# Editing a nanobody against a type II secretion component

The surface this nanobody covers is a set of β-strands and adjoining loops, where hydrophobic side chains lie among polar and charged ones. It belongs to a type II secretory pathway component from the Stutzerimonas stutzeri subgroup, possibly a single domain of that protein.

Target sequence: MTAAVERQAPATLHLQAIFRGAQSARAVLNGQSLRVGDTLADARVLAINTNSVLIERDGQQQTLRLVAPIITPSQVRP

Starting nanobody: QVQLVESGGGLVQPGGSLRLSCAASGISIRDHIVGWYRQAPGKQRELVARSTREGVTDYADSVKGRFTISRDNDKSTVYLQMNSLKPEDTAVYYCNIRIFSDDGPNFRNSWGQGTQVTVSS

Predicted complex (target, then binder):
Amino acid sequence: MTAAVERQAPATLHLQAIFRGAQSARAVLNGQSLRVGDTLADARVLAINTNSVLIERDGQQQTLRLVAPIITPSQVRP
Amino acid sequence: QVQLVESGGGLVQPGGSLRLSCAASGISIRDHIVGWYRQAPGKQRELVARSTREGVTDYADSVKGRFTISRDNDKSTVYLQMNSLKPEDTAVYYCNIRIFSDDGPNFRNSWGQGTQVTVSS
Repeated sequence: MTAAVERQAPATLHLQAIFRGAQSARAVLNGQSLRVGDTLADARVLAINTNSVLIERDGQQQTLRLVAPIITPSQVRP
Repeated sequence: QVQLVESGGGLVQPGGSLRLSCAASGISIRDHIVGWYRQAPGKQRELVARSTREGVTDYADSVKGRFTISRDNDKSTVYLQMNSLKPEDTAVYYCNIRIFSDDGPNFRNSWGQGTQVTVSS
């Protein structure tokens, strides 16, 4: 049976790491190393900051944050 | 205390050229994303051109090849060279700086008051 539903949802982008070089930073999104100006899954990288990346997808801008700082369950204070 | 002042707008015939300037005070533009947006009456404000701090530029499809964004970081000034102007380019043009904080994911926008560009026969 051919699915009658949407073939796929847009891929969720995960910011996994940020590396800074002498002349530019790089960000790892979904396992891919990107520079400002690169595109992955229709998202264009506009800025790479210390702990975040600004992308633009479908005309809308979104800030991606490194996942680890706020989702460490063992660090949730009882 | 960030202030942006646009200038260079005016009335021009189709096919003409204008150069917009945006003088920024209270901030260095070197480390921020700068851009030009425009808003025609009854329409939403739209991106015209953007320059990242690395110098990567993006343009709206409707202006690509006709408009050029540039900046002079030493003068804290952003420019928009507009060539081959069309009546559809008539709008108020706004300068923008997008200011990021590396302490978090947030950013601030700073906007100028705008300069009118009118392209009319």

Numbering runs sequentially along each chain, with no antibody scheme. All structures and binding changes here come from computational modelling, and none is measured.

The binder's CDR1 and CDR2 loops start against target V36, R44, L46 and their neighbours, while CDR3 reaches toward target L54, Q61 and R65. Each design is made from, and compared with, the best so far, called the working design.

## Design 1: R50D+D102L

Relative to the starting nanobody, is R50D+D102L a tighter or a looser binder?

Prediction: Looser.

Binder R50 in CDR2 lies against target L46 and forms a salt bridge with E56, while D102 in CDR3 only grazes target T50. The variant cannot be placed reliably. An aspartate facing E56 could turn attraction into repulsion, although the leucine may also contribute.

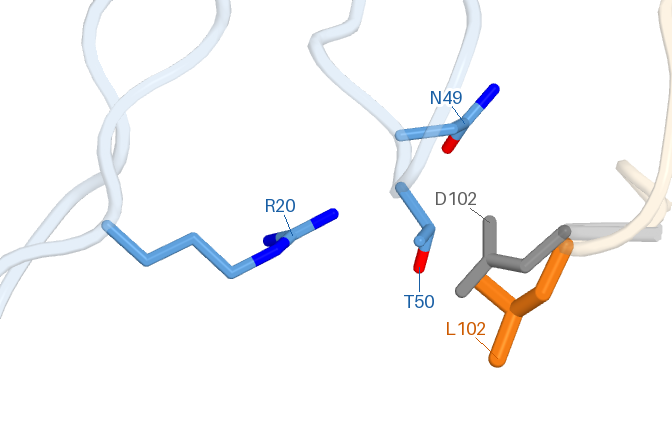
D102L near target R20, N49 and T50, overlaid on the earlier pose, with the old side chain gray, the new one orange and target residues blue. Only one of the repeated predictions is pictured each time, with dashes for its possible hydrogen bonds; the text goes by what most predictions agree on, which may be fewer bonds.

## Design 2: R50E+R53L

Would R50E+R53L be a stronger or a weaker candidate?

Prediction: Weaker, it seems.

Binder position 50 again turns negative beside target E56. In the same loop, R53 hydrogen-bonds to target N49 and the backbone of I48, which a leucine side chain cannot do. Either change could explain why the pose becomes uncertain.

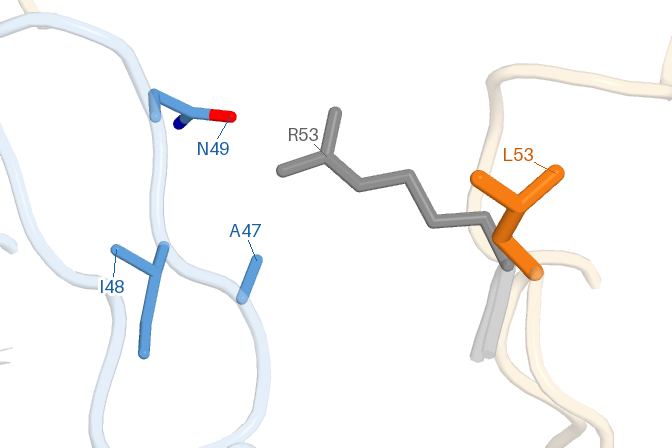
R53L near target A47, I48 and N49, overlaid on the earlier pose.

## Design 3: R98E+G104P

Tighter or looser binding after R98E+G104P?

Prediction: Looser.

In CDR3, binder R98 hydrogen-bonds to target Q61, and G104 brushes target S52. Glutamate reverses a charge, while proline restricts a flexible backbone and removes its NH. No dependable pose emerges to separate these effects.

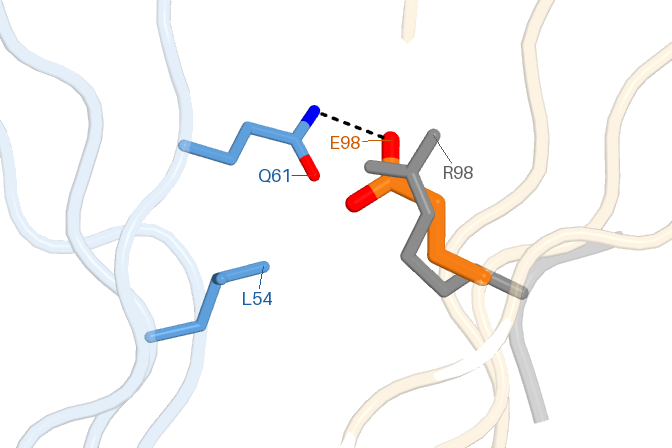
R98E with target L54 and Q61.

## Design 4: E54I+F100E

Does E54I+F100E bind more tightly or more loosely than the working design?

Prediction: More loosely.

Binder E54 in CDR2 touches target V36, and F100 in CDR3 rests on target A47 and L54. The new arrangement is unresolved, but placing a charge on that hydrophobic patch is a plausible cost. The isoleucine's own effect is unknown.

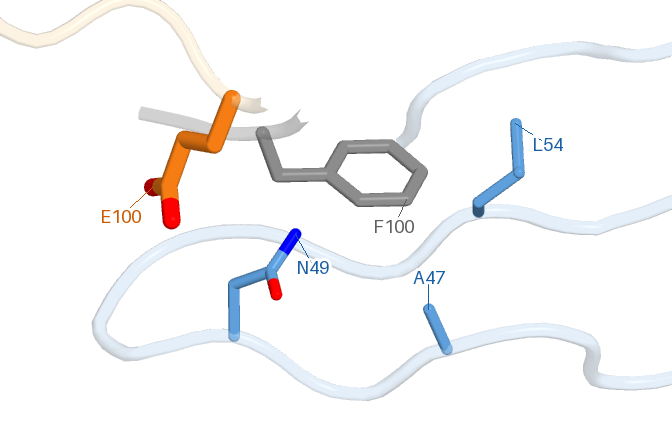
F100E near target A47, N49 and L54, overlaid on the earlier pose.

## Design 5: D58G+D102H

Would D58G+D102H make a stronger or a weaker candidate?

Prediction: Weaker, it seems.

Binder D58 in CDR2 forms a salt bridge with target R44, and glycine leaves no side chain to meet it. Histidine adds a ring at binder position 102, near target T50. The model finds no convincing placement, and either edit could be responsible.

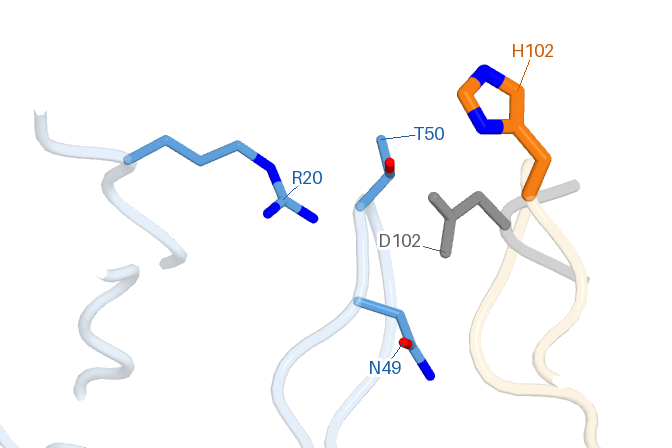
D102H near target R20, N49 and T50, overlaid on the earlier pose.

## Design 6: D58E+D102H

Tighter or looser after D58E+D102H?

Prediction: Looser.

Glutamate keeps the negative charge facing target R44, yet the pose is again unreliable. The shared D102H edit is a suspect, though the longer acid may also fit poorly. The starting nanobody remains the working design.

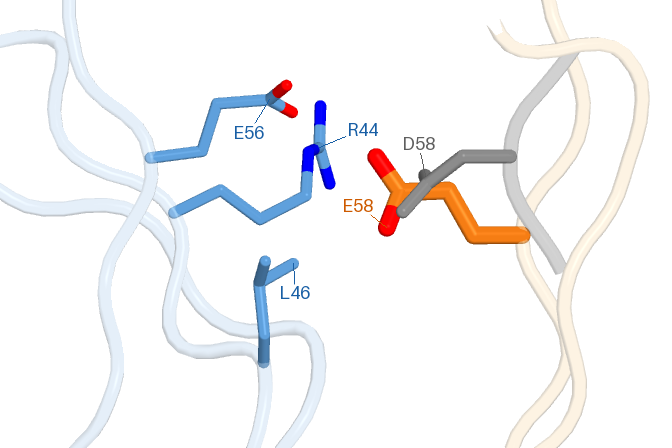
D58E with target R44, L46 and E56.

## Design 7: P105D

Relative to the working design, is P105D a tighter or a looser binder?

Prediction: Tighter.

Binder P105 in CDR3 lies against target T63 and R65, with a backbone hydrogen bond to T63. Aspartate instead nestles against target N51, hydrogen-bonding to its backbone and to S52, while its own backbone bonds to R65. A short carboxylate accepts hydrogen bonds well, which probably suits this polar turn. P105D is carried forward.

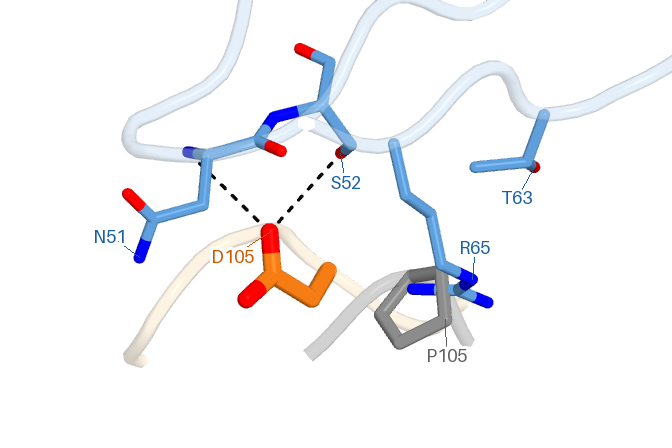
P105D with target N51, S52, T63 and R65.

## Design 8: T52I

Would T52I be a stronger or a weaker candidate?

Prediction: Weaker, it seems.

Binder T52 in CDR2 sits against target V36 and L46. Isoleucine looks a natural partner for them, but the variant has no trustworthy pose. Its extra bulk or the missing hydroxyl may matter more than hydrophobicity.

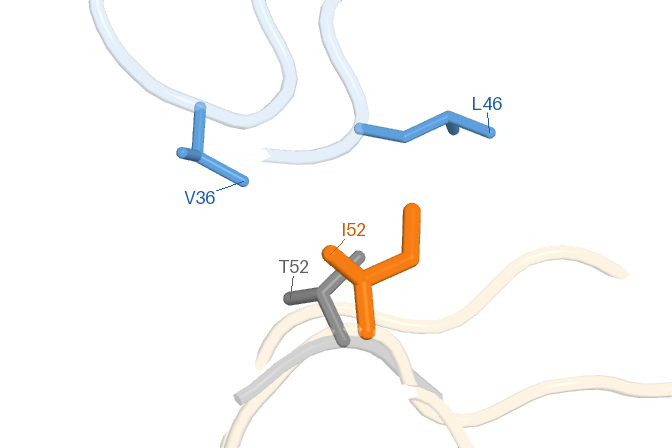
T52I near target V36 and L46, overlaid on the earlier pose.

## Design 9: I33S+F107L

Tighter or looser binding after I33S+F107L?

Prediction: Much looser.

Binder I33 in CDR1 covers target L46, and F107 in CDR3 covers target L54. Both replacements are smaller, and serine is polar too. The binder's position becomes uncertain, plausibly because it offers less nonpolar surface to these leucines, though neither edit is tested alone.

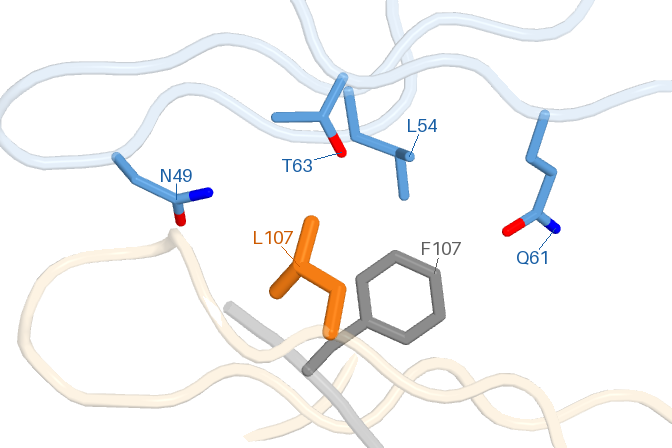
F107L with target N49, L54, Q61 and T63.

## Design 10: R98L+G104D

Does R98L+G104D bind more tightly or more loosely than the working design?

Prediction: Much more tightly.

Binder L98 still touches target Q61, and binder N109 takes over from the arginine in hydrogen-bonding to it. Binder D104 loses the glycine's backbone bond to target N49 and only skims R65. Leucine may suit the nearby hydrophobic strand surface, and aspartate the positive charge of R65, but the contacts do not explain so large a gain. Both edits join the working design.

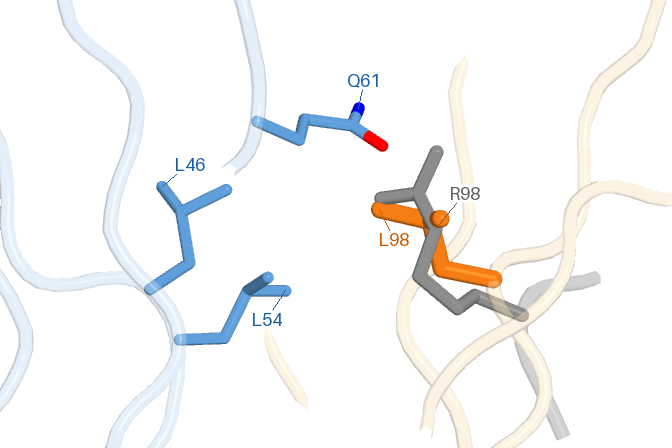
R98L with target L46, L54 and Q61.

## Design 11: D104L+D105Y

Would D104L+D105Y make a stronger or a weaker candidate?

Prediction: Far weaker, it seems.

In the working design, binder D105 touches target N51, hydrogen-bonds to S52 and forms a salt bridge with R65, which D104 also approaches. The variant cannot be positioned with confidence. Two bulky, uncharged side chains probably match this polar corner poorly.

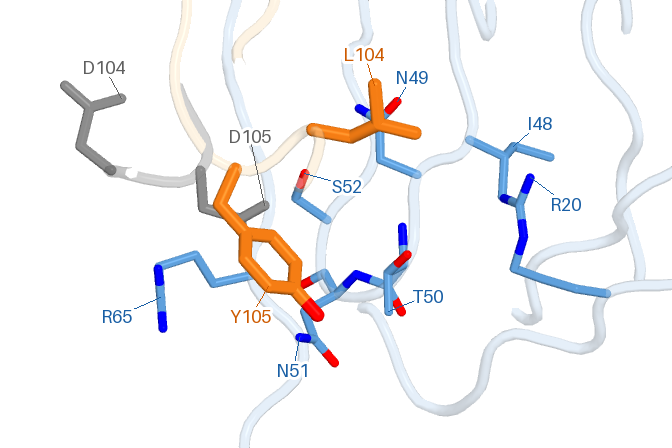
D104L+D105Y near target N49, T50, N51, S52 and R65, overlaid on the earlier pose.

## Design 12: R53F

Tighter or looser after R53F?

Prediction: Much looser.

Binder R53 hydrogen-bonds to target N49. Phenylalanine has no side-chain donor, and no reliable pose remains. This single edit suggests that the position needs arginine's flexible reach and polar tip.

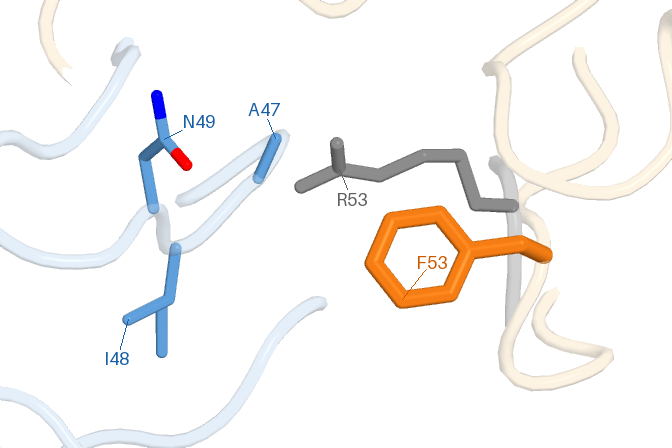
R53F with target A47, I48 and N49.

## Design 13: F100I+D102Q

Relative to the working design, is F100I+D102Q a tighter or a looser binder?

Prediction: Tighter.

Binder F100 now lies against target N49, and isoleucine contacts both N49 and A47. Binder Q102 lightly touches target N49 and T50, where the aspartate had no lasting contact.

Elsewhere in the binder, R53 trades target N49 for the backbone of I48, D105 gains a bond to the backbone of T50, V56 meets G37, and L98 leaves Q61. The smaller hydrophobic residue may let CDR3 settle better, but the edits cannot be credited separately. Both are carried forward.

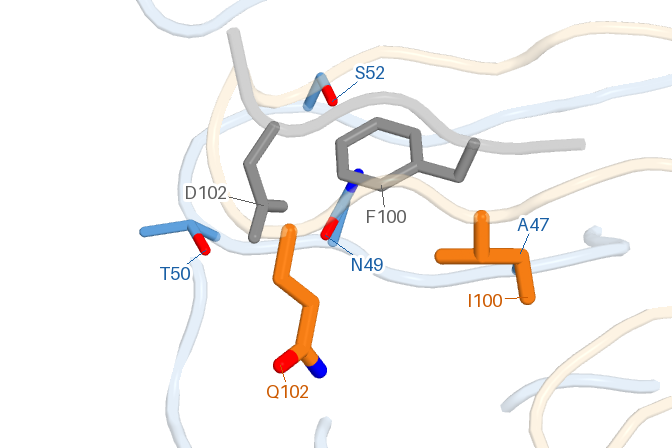
F100I+D102Q with target A47, N49, T50 and S52.

## Design 14: L98F+D105Y

Would L98F+D105Y be a stronger or a weaker candidate?

Prediction: Far weaker, it seems.

Binder F98 contacts target L54, just as the leucine does. Binder Y105 leans on target N51 and R65 but loses the aspartate's hydrogen bonds, including those to T50, N51 and S52. Binder S101 and N106 also lose their backbone bonds to target N49, and I100 leaves A47, although R53 regains N49. The disrupted network points to the tyrosine, without clearing the phenylalanine.

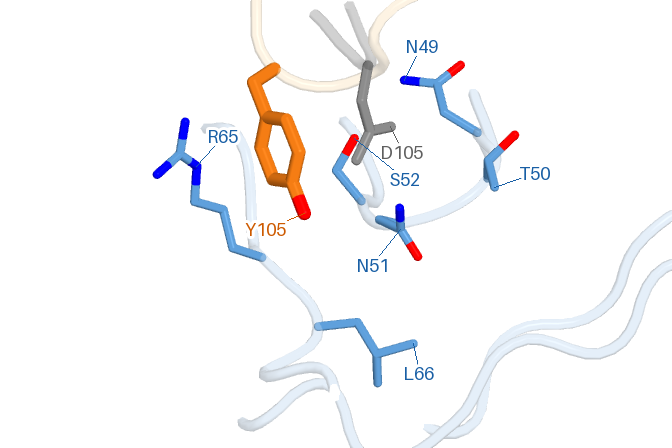
D105Y with target N49, T50, N51, S52, R65 and L66.

## Design 15: T52I

Tighter or looser binding after T52I, now with the revised CDR3?

Prediction: Looser.

Binder T52 touches target V36, whereas isoleucine contacts R44 and L46. Binder E54 and V56 both lose V36, and R53 loses its bond to the backbone of I48. Binder D105 gains a salt bridge to target R65, apparently too little to compensate. The larger side chain seems to unseat CDR2.

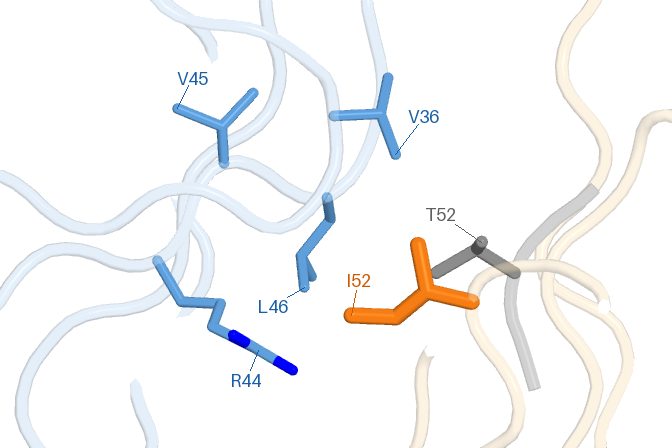
T52I with target V36, R44, V45 and L46.

## Design 16: D105H

Does D105H bind more tightly or more loosely than the working design?

Prediction: More loosely.

Binder H105 stays against target T50 and N51, and its backbone bonds to S52 and R65. However, the aspartate's bonds to the T50 and N51 backbone disappear, as does the bond from binder N106 to target N49. Histidine seems able to occupy the site without replacing the carboxylate's grip.

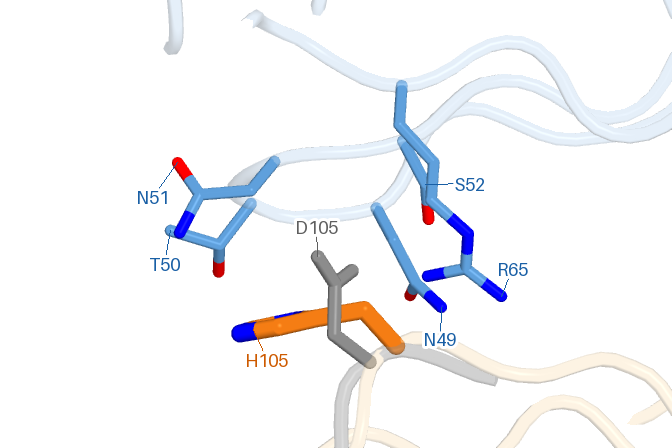
D105H with target N49, T50, N51, S52 and R65.

## Design 17: R50G+D105N

Would R50G+D105N make a stronger or a weaker candidate?

Prediction: Far weaker, it seems.

The binder adopts a different pose. Its G50 lacks the arginine's contacts with target L46 and E56 and merely brushes F19, while N105 makes no persistent contact. Both edits remove a charge from a well-connected position, so this does not show whether asparagine alone would be tolerated.

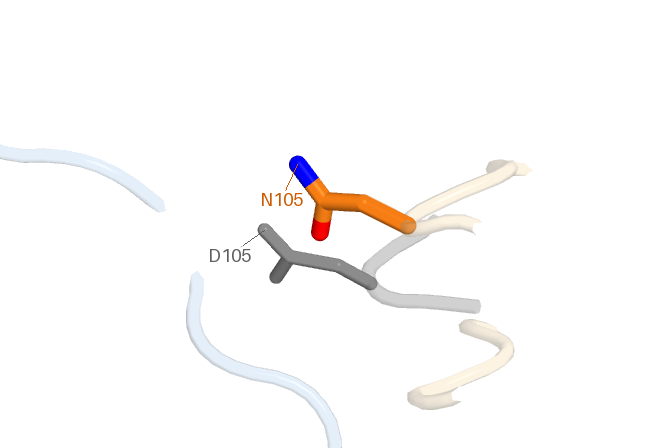
D105N, with the old binder overlaid on the new pose and no target residue close enough to draw.

## Design 18: D105L

Tighter or looser after D105L?

Prediction: Looser.

Leucine resembles aspartate in shape, but its side chain cannot hydrogen-bond. Binder L105 leaves the target's T50–S52 turn and simply rests on R65. Other contacts shuffle: binder R53 moves from target I48 to N49, I100 moves from A47 to L54, L98 regains Q61, and V56 loses G37. Shape alone appears insufficient at this position.

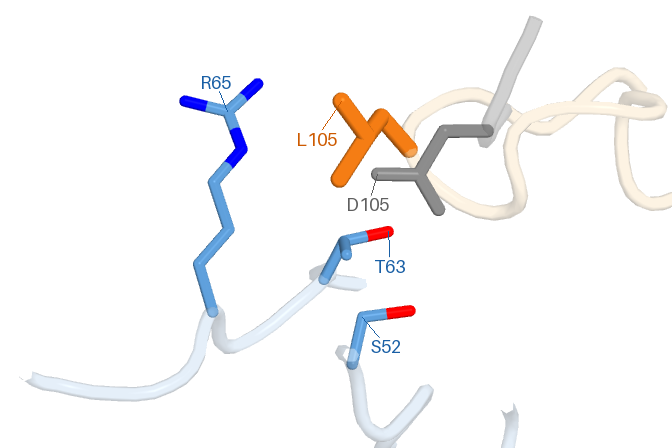
D105L with target S52, T63 and R65, with the old binder overlaid on the new pose.

## Design 19: D58M

Relative to the working design, is D58M a tighter or a looser binder?

Prediction: Neither; affinity is about the same.

Binder M58 gives up the salt bridge with target R44 but stays against that residue and also reaches L46, while binder V56 loses target G37. Nonpolar contact may make up for the lost charge pair, so that bridge looks replaceable. The working design keeps D58.

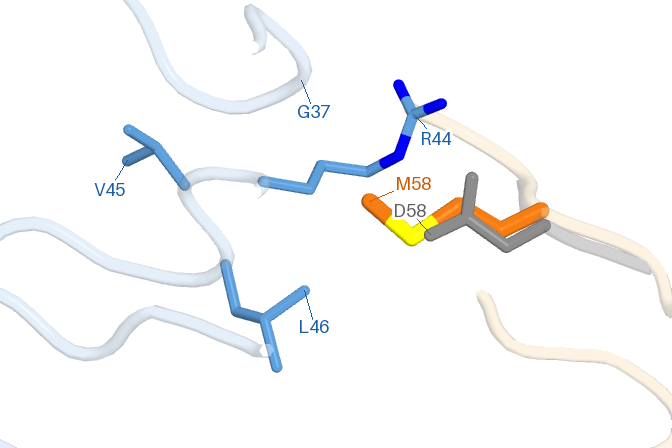
D58M with target G37, R44, V45 and L46.

## What this target wants from a binder

The best design overall is design 13, carrying R98L+F100I+D102Q+G104D+P105D, all in CDR3. Its interface is modelled with confidence, and it is predicted to bind far better than the starting nanobody.

Final sequence: QVQLVESGGGLVQPGGSLRLSCAASGISIRDHIVGWYRQAPGKQRELVARSTREGVTDYADSVKGRFTISRDNDKSTVYLQMNSLKPEDTAVYYCNILIISQDDDNFRNSWGQGTQVTVSS

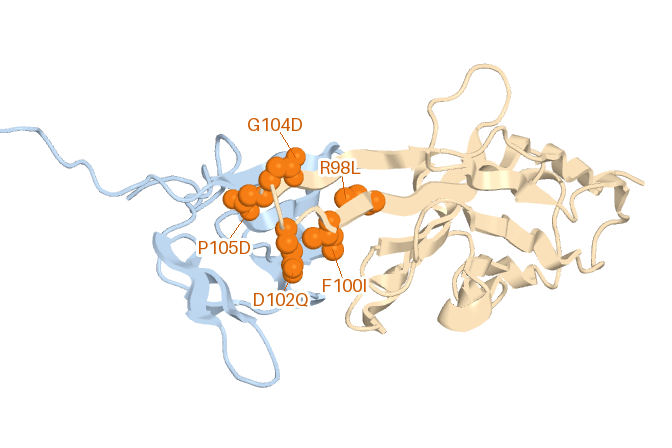
The final complex, with the target pale blue, the binder pale orange and side chains that differ from the start shown as orange spheres.

The predictions favor a short, acidic hydrogen-bond acceptor at binder position 105, facing the target's T50–S52 turn. Aspartate outperforms proline, histidine and leucine there in single edits. Around it, the backbones of binder S101 and N106 bond to target N49, and N109 bonds to target Q61.

On the strands, they favor hydrophobic cover: binder I33 over target L46, L98 over L54, I100 over A47, and F107 across a patch including A47, V53, L54 and T63. The evidence for these, as for D104 and Q102, comes from paired edits and is less certain.

In CDR2, they favor a compact threonine at position 52 beside target V36, and arginine at 53 to reach the target's I48–N49 stretch. Arginine at 50, paired with target E56, also looks worth keeping, though it is never changed alone. Position 58 accepts either aspartate or methionine against target R44.

The predictions argue against adding bulk at binder position 52 and against hydrophobic replacements at 53 or 105. More tentatively, they discourage acids at 50, 98 or 100, and smaller side chains at 33 and 107.